Scientist: The target is a universal stress family protein from Nitrosotalea, and the sequence here may be only one domain of it.

Target sequence: MDKSYRNILVPYDGSMYSQKALKMAIEMAKSFDSFIYLVNVVDVSTVNPPGQILSKGKRKTLEQIKNSIMISTESHLKEIGINYKNSGIVIKSVVLEGDVTRELLKFIQDNDIDLTIIGSKGRSGISKVLTLGSTSRKISELAKCPVIIMH

Starting binder, 69 residues: MDEDIYEELKKKGISKEEIELFKLLIETLGSKDITDEEKKYFKKLEKSFKRNFPKPYKFYKKYFKKLNQ

The two are predicted to dock like this:
Amino acid sequence: MDKSYRNILVPYDGSMYSQKALKMAIEMAKSFDSFIYLVNVVDVSTVNPPGQILSKGKRKTLEQIKNSIMISTESHLKEIGINYKNSGIVIKSVVLEGDVTRELLKFIQDNDIDLTIIGSKGRSGISKVLTLGSTSRKISELAKCPVIIMH
Amino acid sequence: MDEDIYEELKKKGISKEEIELFKLLIETLGSKDITDEEKKYFKKLEKSFKRNFPKPYKFYKKYFKKLNQ
Repeated sequence: MDKSYRNILVPYDGSMYSQKALKMAIEMAKSFDSFIYLVNVVDVSTVNPPGQILSKGKRKTLEQIKNSIMISTESHLKEIGINYKNSGIVIKSVVLEGDVTRELLKFIQDNDIDLTIIGSKGRSGISKVLTLGSTSRKISELAKCPVIIMH
Repeated sequence: MDEDIYEELKKKGISKEEIELFKLLIETLGSKDITDEEKKYFKKLEKSFKRNFPKPYKFYKKYFKKLNQ
């Protein structure tokens, strides 16, 4: 049998749309014996003050806060992956740092992602308007793999 | 921190560490010696925190701001 959809990407931000995307990915993985990459992108790397702008104490505090955000995000994402452990599906939880669209597109290329399942909107984009959020629109336009958008 | 507050945190899936992190951020933003330029970068971190941890952010706005008056 030809193995299609071996590596499935699920961008995850805890919204109802990303939760639906993960559930669909689990169902697809059962059928295709797939690995799931559960990925969250955190934007703390963009906070990088030049040289001596911060006092030494404030620089230490800034780095402490950045590191703690990354650690807490990673812990939350791993907990979600563990909740599906009994399904027999391999879920790899990954936290990326940077611009959401750029990091996801890079991840798709770097990890041979052959299917992306993404929510139509994120946490901040929940509205009654029937338009795609900016991330899902850009991924559907630019990704070099099939994209399923969960409404 | 009050025992009732800790039980509310557990029910909402909010860790004590997340609240303490946000408290540190707000205390730094309010420090007497913070410069306008320094404040700019800690405000960027606040935006990142709100985006990634909306439950702790909302909890802090509701409960801890009242306690710190």

Nothing here was tested at the bench: the structures and the effects on binding are all computed by models. The first step makes two substitutions in the binder, D to Q at position 33 and Y to L at position 41. D33, in a loop, forms a salt bridge with the target's K58. Y41, in helix 3, packs against the target's V47, P49, P50 and I53. What happens?

Colleague: The pair is predicted to be strongly deleterious, so the baseline stays as it was. The model no longer places the binder with confidence, so there are no new contacts to read. Glutamine is neutral and cannot keep the salt bridge with K58, which may contribute, but the two substitutions came together and the blame can't be divided.

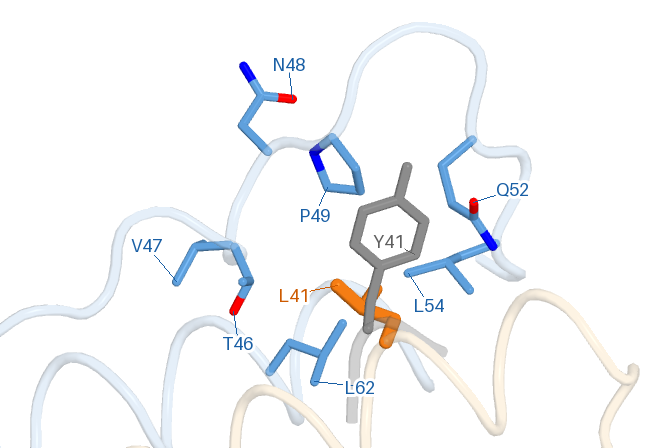
Y41L in close-up, with the old side chain in gray, the new one in orange and target residues including V47, P49 and L54 in blue. In every panel, a dashed line is a polar contact in that particular model; the description keeps to bonds found in a majority of the models.

Scientist: Next is a single substitution, E to W at position 37. E37 is in helix 3 and packs on the target's I53. Does a large aromatic side chain help there?

Colleague: No, it scores below the baseline, which is kept. W37 does reach more of the target, packing on N48, P49, Q52 and L54. Meanwhile the binder's Y41 comes off P49, K44 loses V47 and L45 loses K66. The bulk of tryptophan probably disturbs its neighbors more than its own contacts repay.

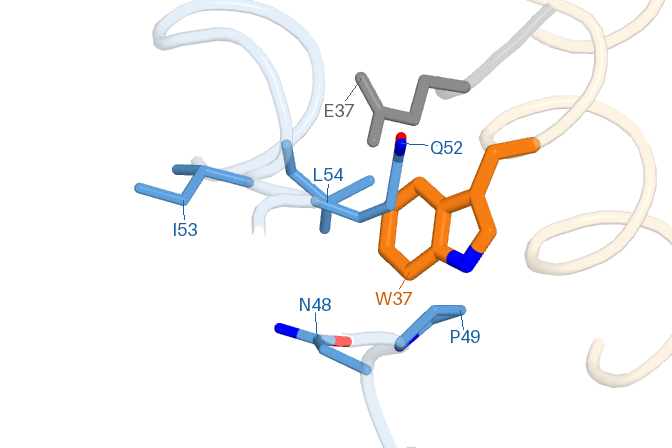
E37W in close-up, with the target's N48, P49, Q52, I53 and L54.

Scientist: Then E to T at position 38, also in helix 3. E38 forms a salt bridge with the target's K58, hydrogen-bonds to the backbone of S55 and packs on L54 and K58. How much does that glutamate matter?

Colleague: A great deal, according to the model. Predicted binding is sharply reduced by this one substitution, and the binding pose becomes unreliable. Threonine is shorter and uncharged, so it cannot replace the salt bridge with K58, the likeliest reason for the drop. E38 stays in the baseline.

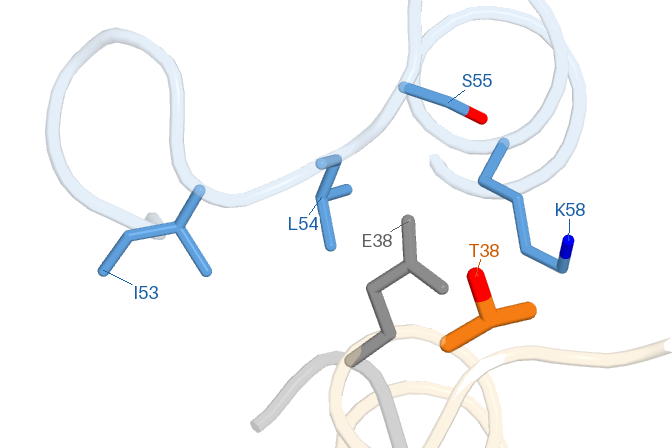
E38T, laid onto the earlier design's pose, near the target's I53, L54, S55 and K58.

Scientist: Two helix 3 substitutions follow: Y to R at position 41 and L to M at position 45. Y41 has the contacts I gave earlier, and L45 packs on the target's V47, L62, I65 and K66.

Colleague: Together they are computed to be very unfavorable, and the baseline is unchanged. Again there is no dependable pose. Arginine adds a positive charge to a region that already holds the target's K58, which may be unwelcome, though L45M could equally be at fault.

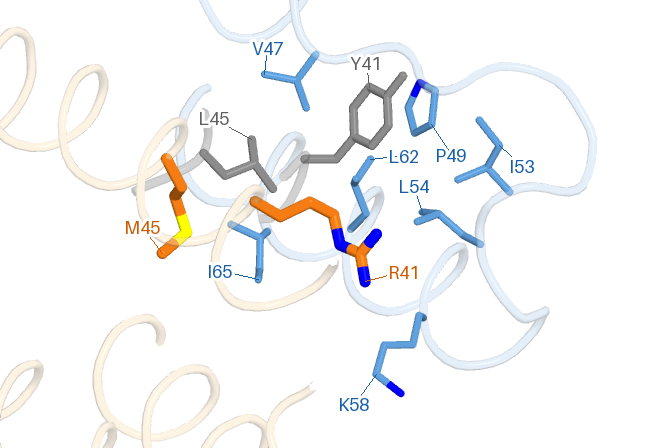
Y41R and L45M, laid onto the earlier design's pose, with target residues including V47, P49, L62 and I65.

Scientist: Position 41 comes up again, now Y to H, together with F to A at position 53. F53 sits in the loop after helix 3 and packs on the target's I69, S72 and T73.

Colleague: This pair is predicted to be harmful, and by a large margin, so neither is carried forward. The model can't settle on a pose. Alanine is far smaller than phenylalanine and probably leaves I69 poorly covered, but this step doesn't separate the two effects.

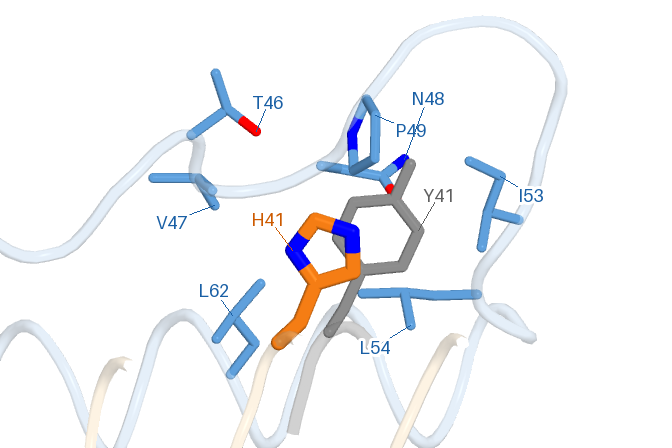
Y41H in close-up, with target residues including V47, P49, I53 and L54.

Scientist: Now F to L at position 42 and S to D at position 48, both in helix 3. F42 packs on the target's K58, T61, L62 and I65, while S48 hydrogen-bonds to the target's D43.

Colleague: The variant scores far below the baseline, which stands, and its pose is not trustworthy. One plausible problem is that D48 would bring a negative charge close to D43, which is also negative. Trading F42 for a smaller leucine may hurt as well; the step can't say which counts more.

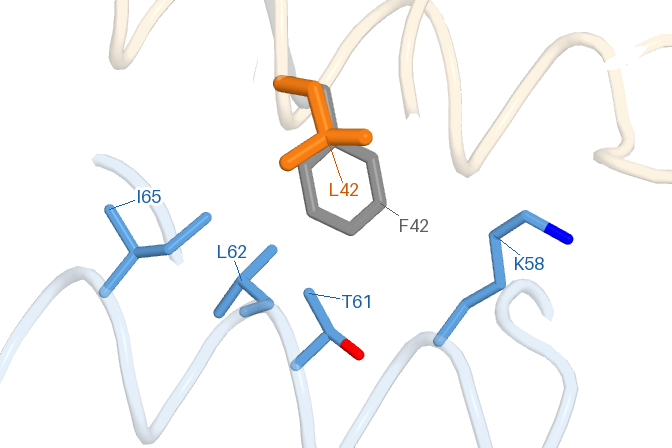
F42L, laid onto the earlier design's pose, with the target's K58, T61, L62 and I65.

Scientist: Y to H at position 41 returns, this time with F to K at position 49. F49 is in helix 3 and packs on the target's I69.

Colleague: Predicted binding is again much reduced, with no usable pose, and both substitutions are dropped. A charged lysine is a poor match for a hydrophobic isoleucine, so F49K may well contribute. Histidine has now failed with two different partners, but never alone.

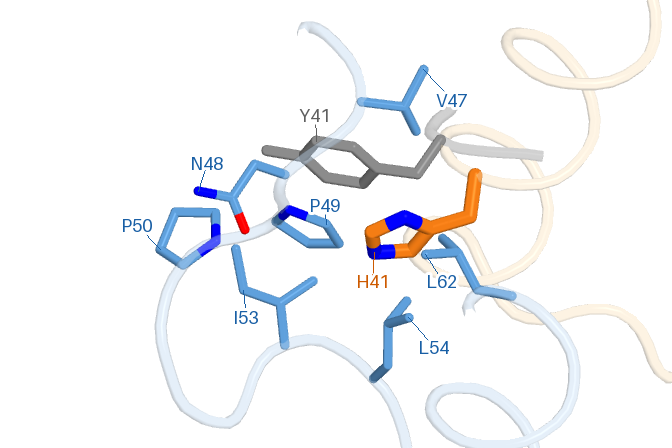
Y41H, laid onto the earlier design's pose, with target residues including V47, P49, P50 and I53.

Scientist: What about two aromatic substitutions in helix 3, E to Y at position 37 and F to W at position 42? E37 touches the target's I53, and F42 covers K58, T61, L62 and I65.

Colleague: They are predicted to be severely deleterious as a pair. The baseline holds, and the model offers no firm placement for the new side chains. Tryptophan is larger than phenylalanine and may not fit the space F42 occupies, though E37Y is an equally possible cause.

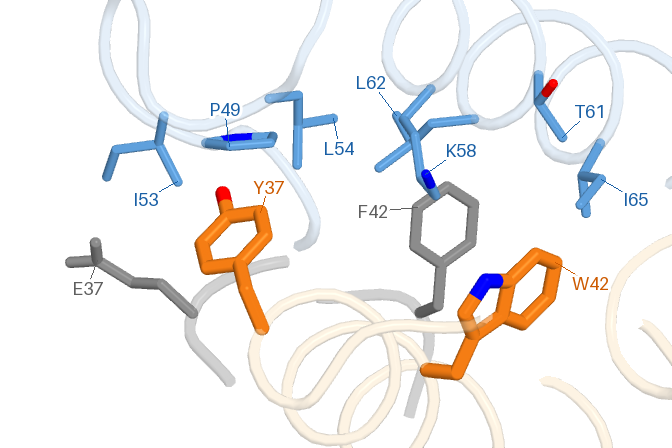
E37Y and F42W, laid onto the earlier design's pose, with target residues including I53, K58, L62 and I65.

Scientist: Next, E to S at position 37 and L to Q at position 45. E37 still packs on the target's I53, and L45 on V47, L62, I65 and K66.

Colleague: That is computed to be highly unfavorable, and the pose is lost. The baseline doesn't move. The likelier culprit is L45Q, since a polar glutamine suits V47, L62 and I65 less well than leucine does, but E37S was present too.

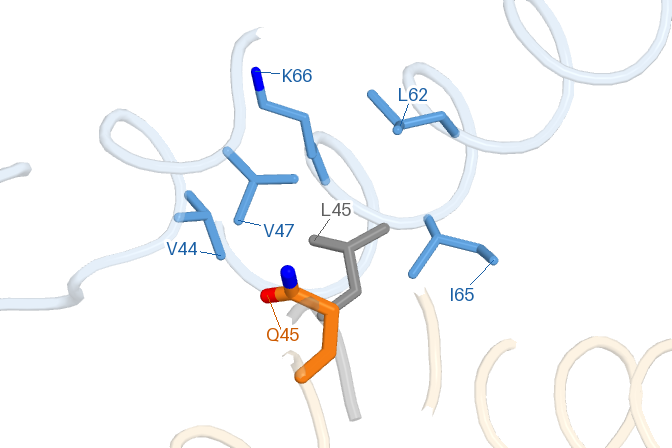
L45Q, laid onto the earlier design's pose, with the target's V44, V47, L62, I65 and K66.

Scientist: Then S to H at position 31 and E to D at position 38. S31 is in a loop and makes only marginal contact with the target's K58. E38 has its salt bridge to K58 and its hydrogen bond to the backbone of S55. Aspartate at least keeps the charge.

Colleague: Keeping the charge doesn't rescue it: the pair scores far below the baseline, with no reliable pose, and is not kept. Aspartate is shorter than glutamate and may not reach the same partners. S31H could also share the blame.

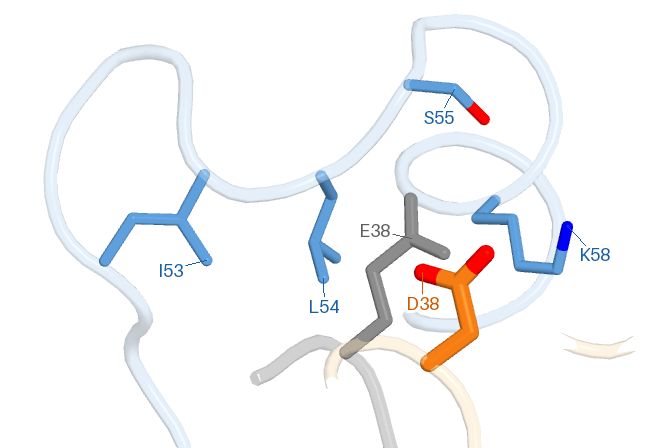
E38D, laid onto the earlier design's pose, with the target's I53, L54, S55 and K58.

Scientist: Now L to A at position 21 with Y to K at position 41. L21 is in helix 2 and packs on the target's I65 and S68; Y41 packs on V47, P49, P50 and I53.

Colleague: This one is predicted to be harmful, though less drastically than most of the failures so far, and the baseline remains. A21 keeps I65 but loses S68, and K41 is left with only L54. Elsewhere, the binder's S15 gains a hydrogen bond to S72 and E17 packs on S68 and I71, while K44 loses V47, L45 loses K66 and S48 loses its bond to D43. Alanine's smaller side chain probably explains the lost S68 contact, but not necessarily the whole decline.

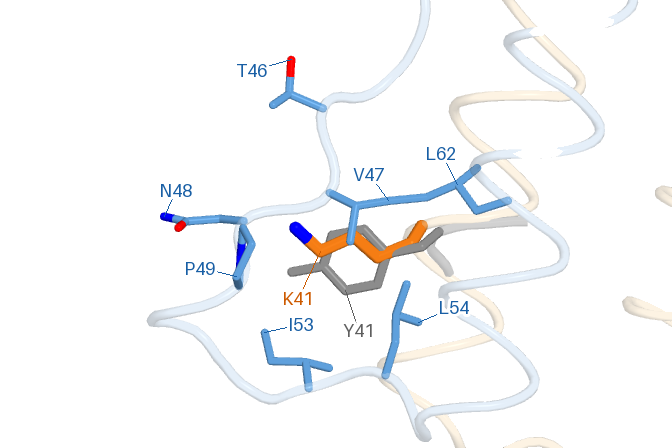
Y41K in close-up, with target residues including V47, P49, I53 and L54.

Scientist: F to S at position 53 comes alone. F53 packs on the target's I69, S72 and T73.

Colleague: By itself it is predicted to be strongly deleterious, and no convincing pose remains. F53 therefore stays. Serine is small and polar, so it likely gives up the hydrophobic cover over I69.

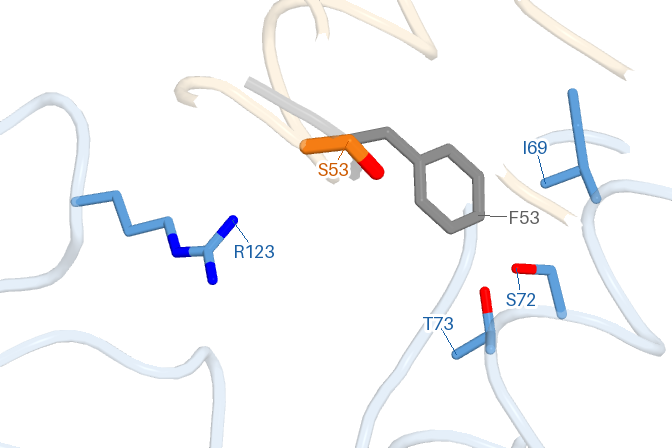
F53S, laid onto the earlier design's pose, with the target's I69, S72, T73 and R123.

Scientist: Another single substitution: N to Q at position 52, near the end of helix 3. N52 packs on the target's V42.

Colleague: Predicted binding is improved, and Q52 joins the baseline. The new side chain hydrogen-bonds to the target's S127, while the binder's E17 gains I71 and S72 and E18 gains H76. There are losses too: F42 from I65, K44 from V47 and L45 from L62. Glutamine is longer than asparagine with the same polar group, which may let it reach a new partner.

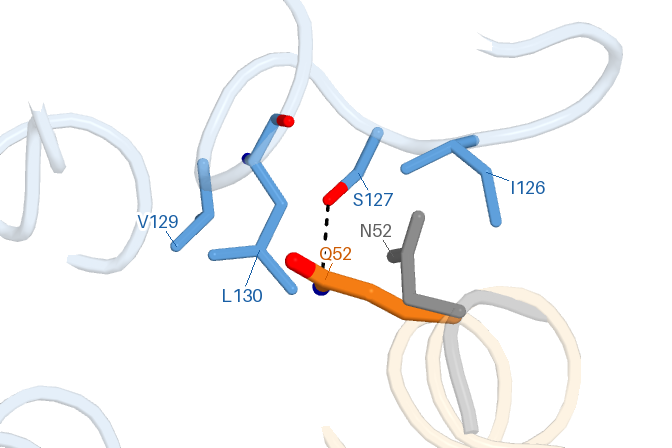
N52Q, with the old binder laid onto the new pose, near the target's I126, S127, V129 and L130.

Scientist: On that baseline, E to K at position 18 and L to Q at position 45. E18, in helix 2, packs on the target's S72 and H76 and hydrogen-bonds to H76. L45 now packs on V47.

Colleague: The two are computed to be very unfavorable, and the pose falls apart. The baseline keeps E18 and L45. L45Q again puts a polar group against hydrophobic V47, a likely handicap, but E18K also reverses a charge, so the cause stays open.

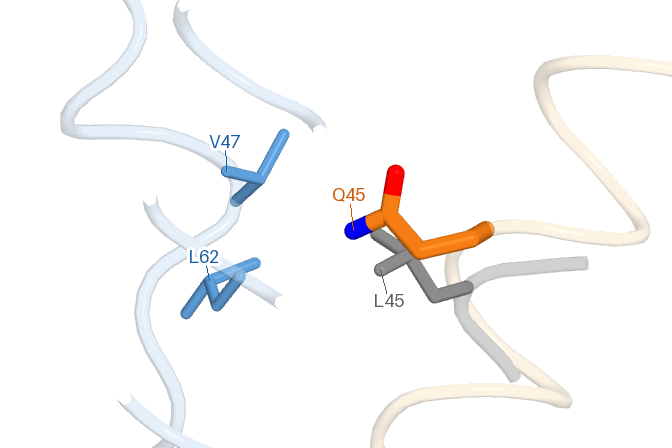
L45Q, laid onto the earlier design's pose, with the target's V47 and L62.

Scientist: Y to E at position 41 and S to V at position 48 come next. In this baseline Y41 hydrogen-bonds to the backbone of the target's V47 and packs on N48, P49, I53, L54 and L62. S48 has only a slight contact with S127.

Colleague: Together they are predicted to be beneficial, and both are carried forward. E41 keeps just P49 and L54, while V48 now packs on V44 and I69. F42 regains T61 and I65, and K44 hydrogen-bonds to the backbone of T46, although E17 loses I71 and S72 and L24 loses Q64. Valine's hydrophobic side chain suits V44 and I69, which probably helps. Whether E41 helps or is merely tolerated is unresolved.

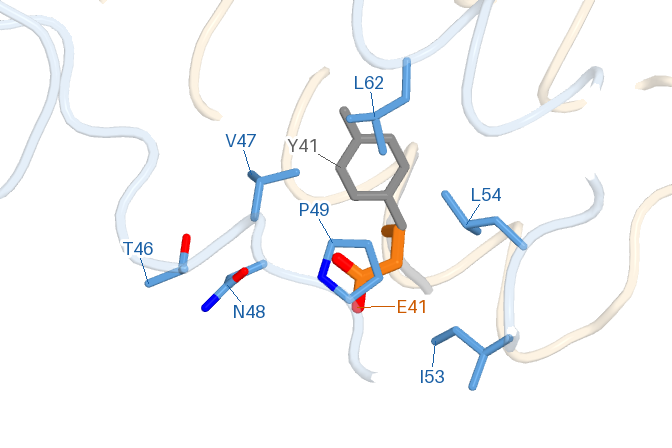
Y41E, with the old binder laid onto the new pose, near target residues including V47, P49, I53 and L54.

Scientist: Then D to E at position 4 and L to F at position 24. D4, in helix 1, has no steady contact with the target. L24, in helix 2, packs on T61 and I65.

Colleague: The pair scores above the baseline and becomes part of it. The contacts don't explain why: F24 packs on the same T61 and I65, and E4 still touches nothing steadily. Phenylalanine's larger hydrophobic surface might help, but D4E hasn't been ruled out as a contributor.

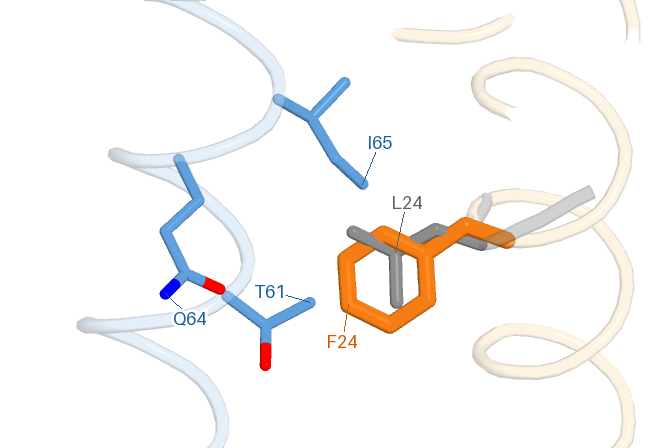
L24F in close-up, with the target's T61, Q64 and I65.

Scientist: What does R to Y at position 51 do? R51 is in helix 3 and only grazes the target's V41, D43, V100 and R123.

Colleague: Predicted binding is essentially unchanged, so R51 is retained. Y51 does hydrogen-bond to the target's D13 and pack on D13, R123 and I126, and its backbone hydrogen-bonds to R123. The contacts don't show why these additions bring no predicted gain.

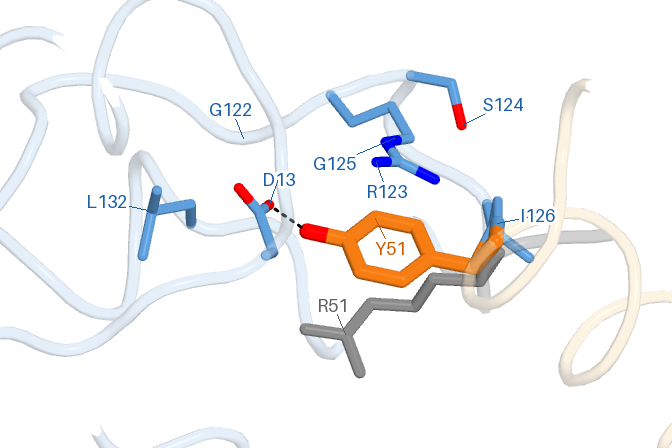
R51Y in close-up, with target residues including D13, R123 and I126.

Scientist: And L to I at position 21? L21 packs on the target's I65 and S68.

Colleague: It is predicted to be neutral, and the baseline keeps leucine. I21 holds S68 but loses I65. F49 gains I69, while K44 and L45 both lose V47. Isoleucine is as hydrophobic as leucine and about the same size, which fits the small effect.

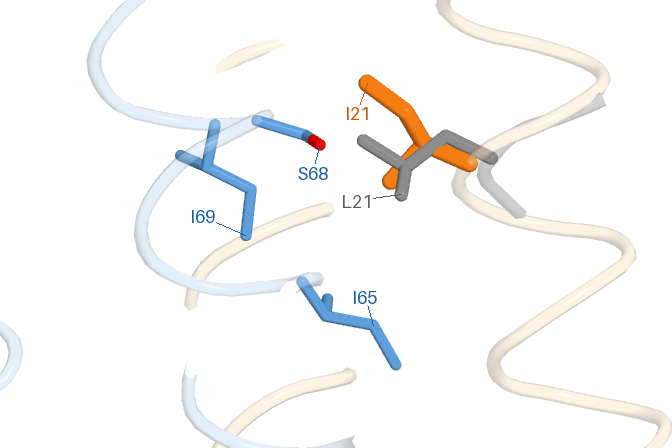
L21I in close-up, with the target's I65, S68 and I69.

Scientist: Next, V to M at position 48 and F to T at position 53. V48 packs on the target's V44 and I69, and F53 on I69, S72, T73 and H76.

Colleague: That pair is predicted to be harmful, and neither is adopted. M48 keeps both of V48's contacts, but T53 scarcely meets S72 and H76. F49 gains I69, while T28 loses T61 and K44 loses T46. Threonine's smaller side chain is the likelier weakness, though V48M isn't cleared.

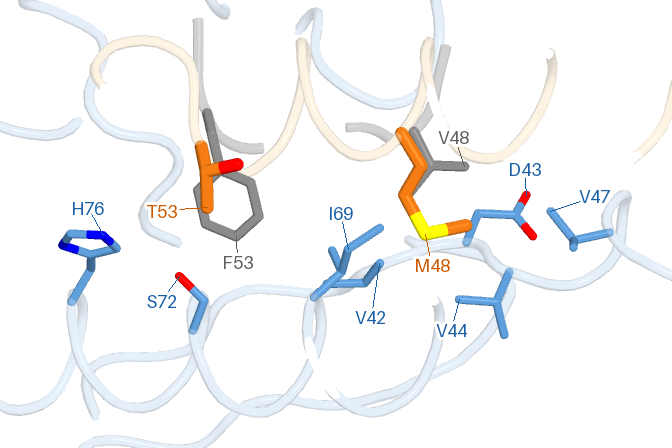
V48M and F53T in close-up, with target residues including V44, I69, S72 and H76.

Scientist: Which design finishes as the best?

Colleague: The baseline that entered the step with R51Y. It carries N52Q, Y41E, S48V, D4E and L24F, and its predicted binding is far better than the starting design's, with a confident modelled interface.

Final binder: MDEEIYEELKKKGISKEEIELFKFLIETLGSKDITDEEKKEFKKLEKVFKRQFPKPYKFYKKYFKKLNQ

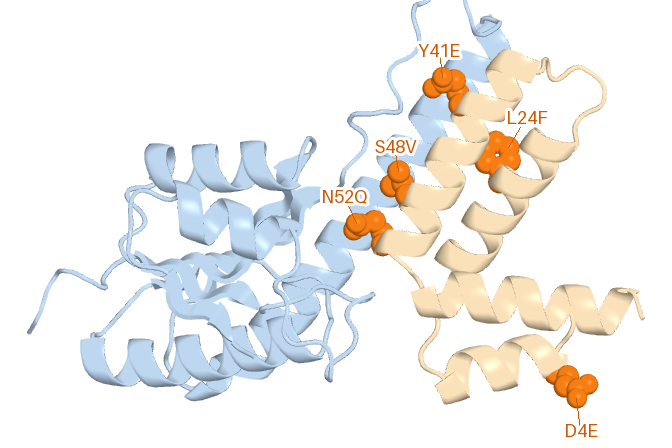
The whole final complex, with the target in pale blue, the binder in pale orange and the side chains that differ from the start as orange spheres.

Scientist: So what does this target want from a binder?

Colleague: The predictions favor a hydrophobic face on helices 2 and 3, with polar groups at particular places. F53 should stay large and aromatic over I69, S72, T73 and H76: serine alone is predicted to be very costly, and alanine and threonine fare poorly in pairs. F42 and L45 cover T61, L62, I65 and V47, and no replacement tried at either is favored, though every one came with a partner.

At position 38, keep glutamate for K58 and S55. Threonine alone is predicted to fail, and the shorter aspartate fails alongside S31H. Position 52 favors glutamine, which in the final model hydrogen-bonds to the target's N40 and T73.

Position 48 appears to suit a modest hydrophobic residue facing V44 and I69, and aspartate near D43 looks risky. Position 24 accepts phenylalanine, and position 21 takes leucine or isoleucine equally well. At position 41, glutamate is the only replacement in a favored design, and it arrived with S48V; leucine, arginine, histidine and lysine all sit in disfavored pairs.

Avoid tryptophan at position 37, and be wary of polar side chains where the target is hydrophobic. Extra contacts alone are a poor guide, as E37W and R51Y both show.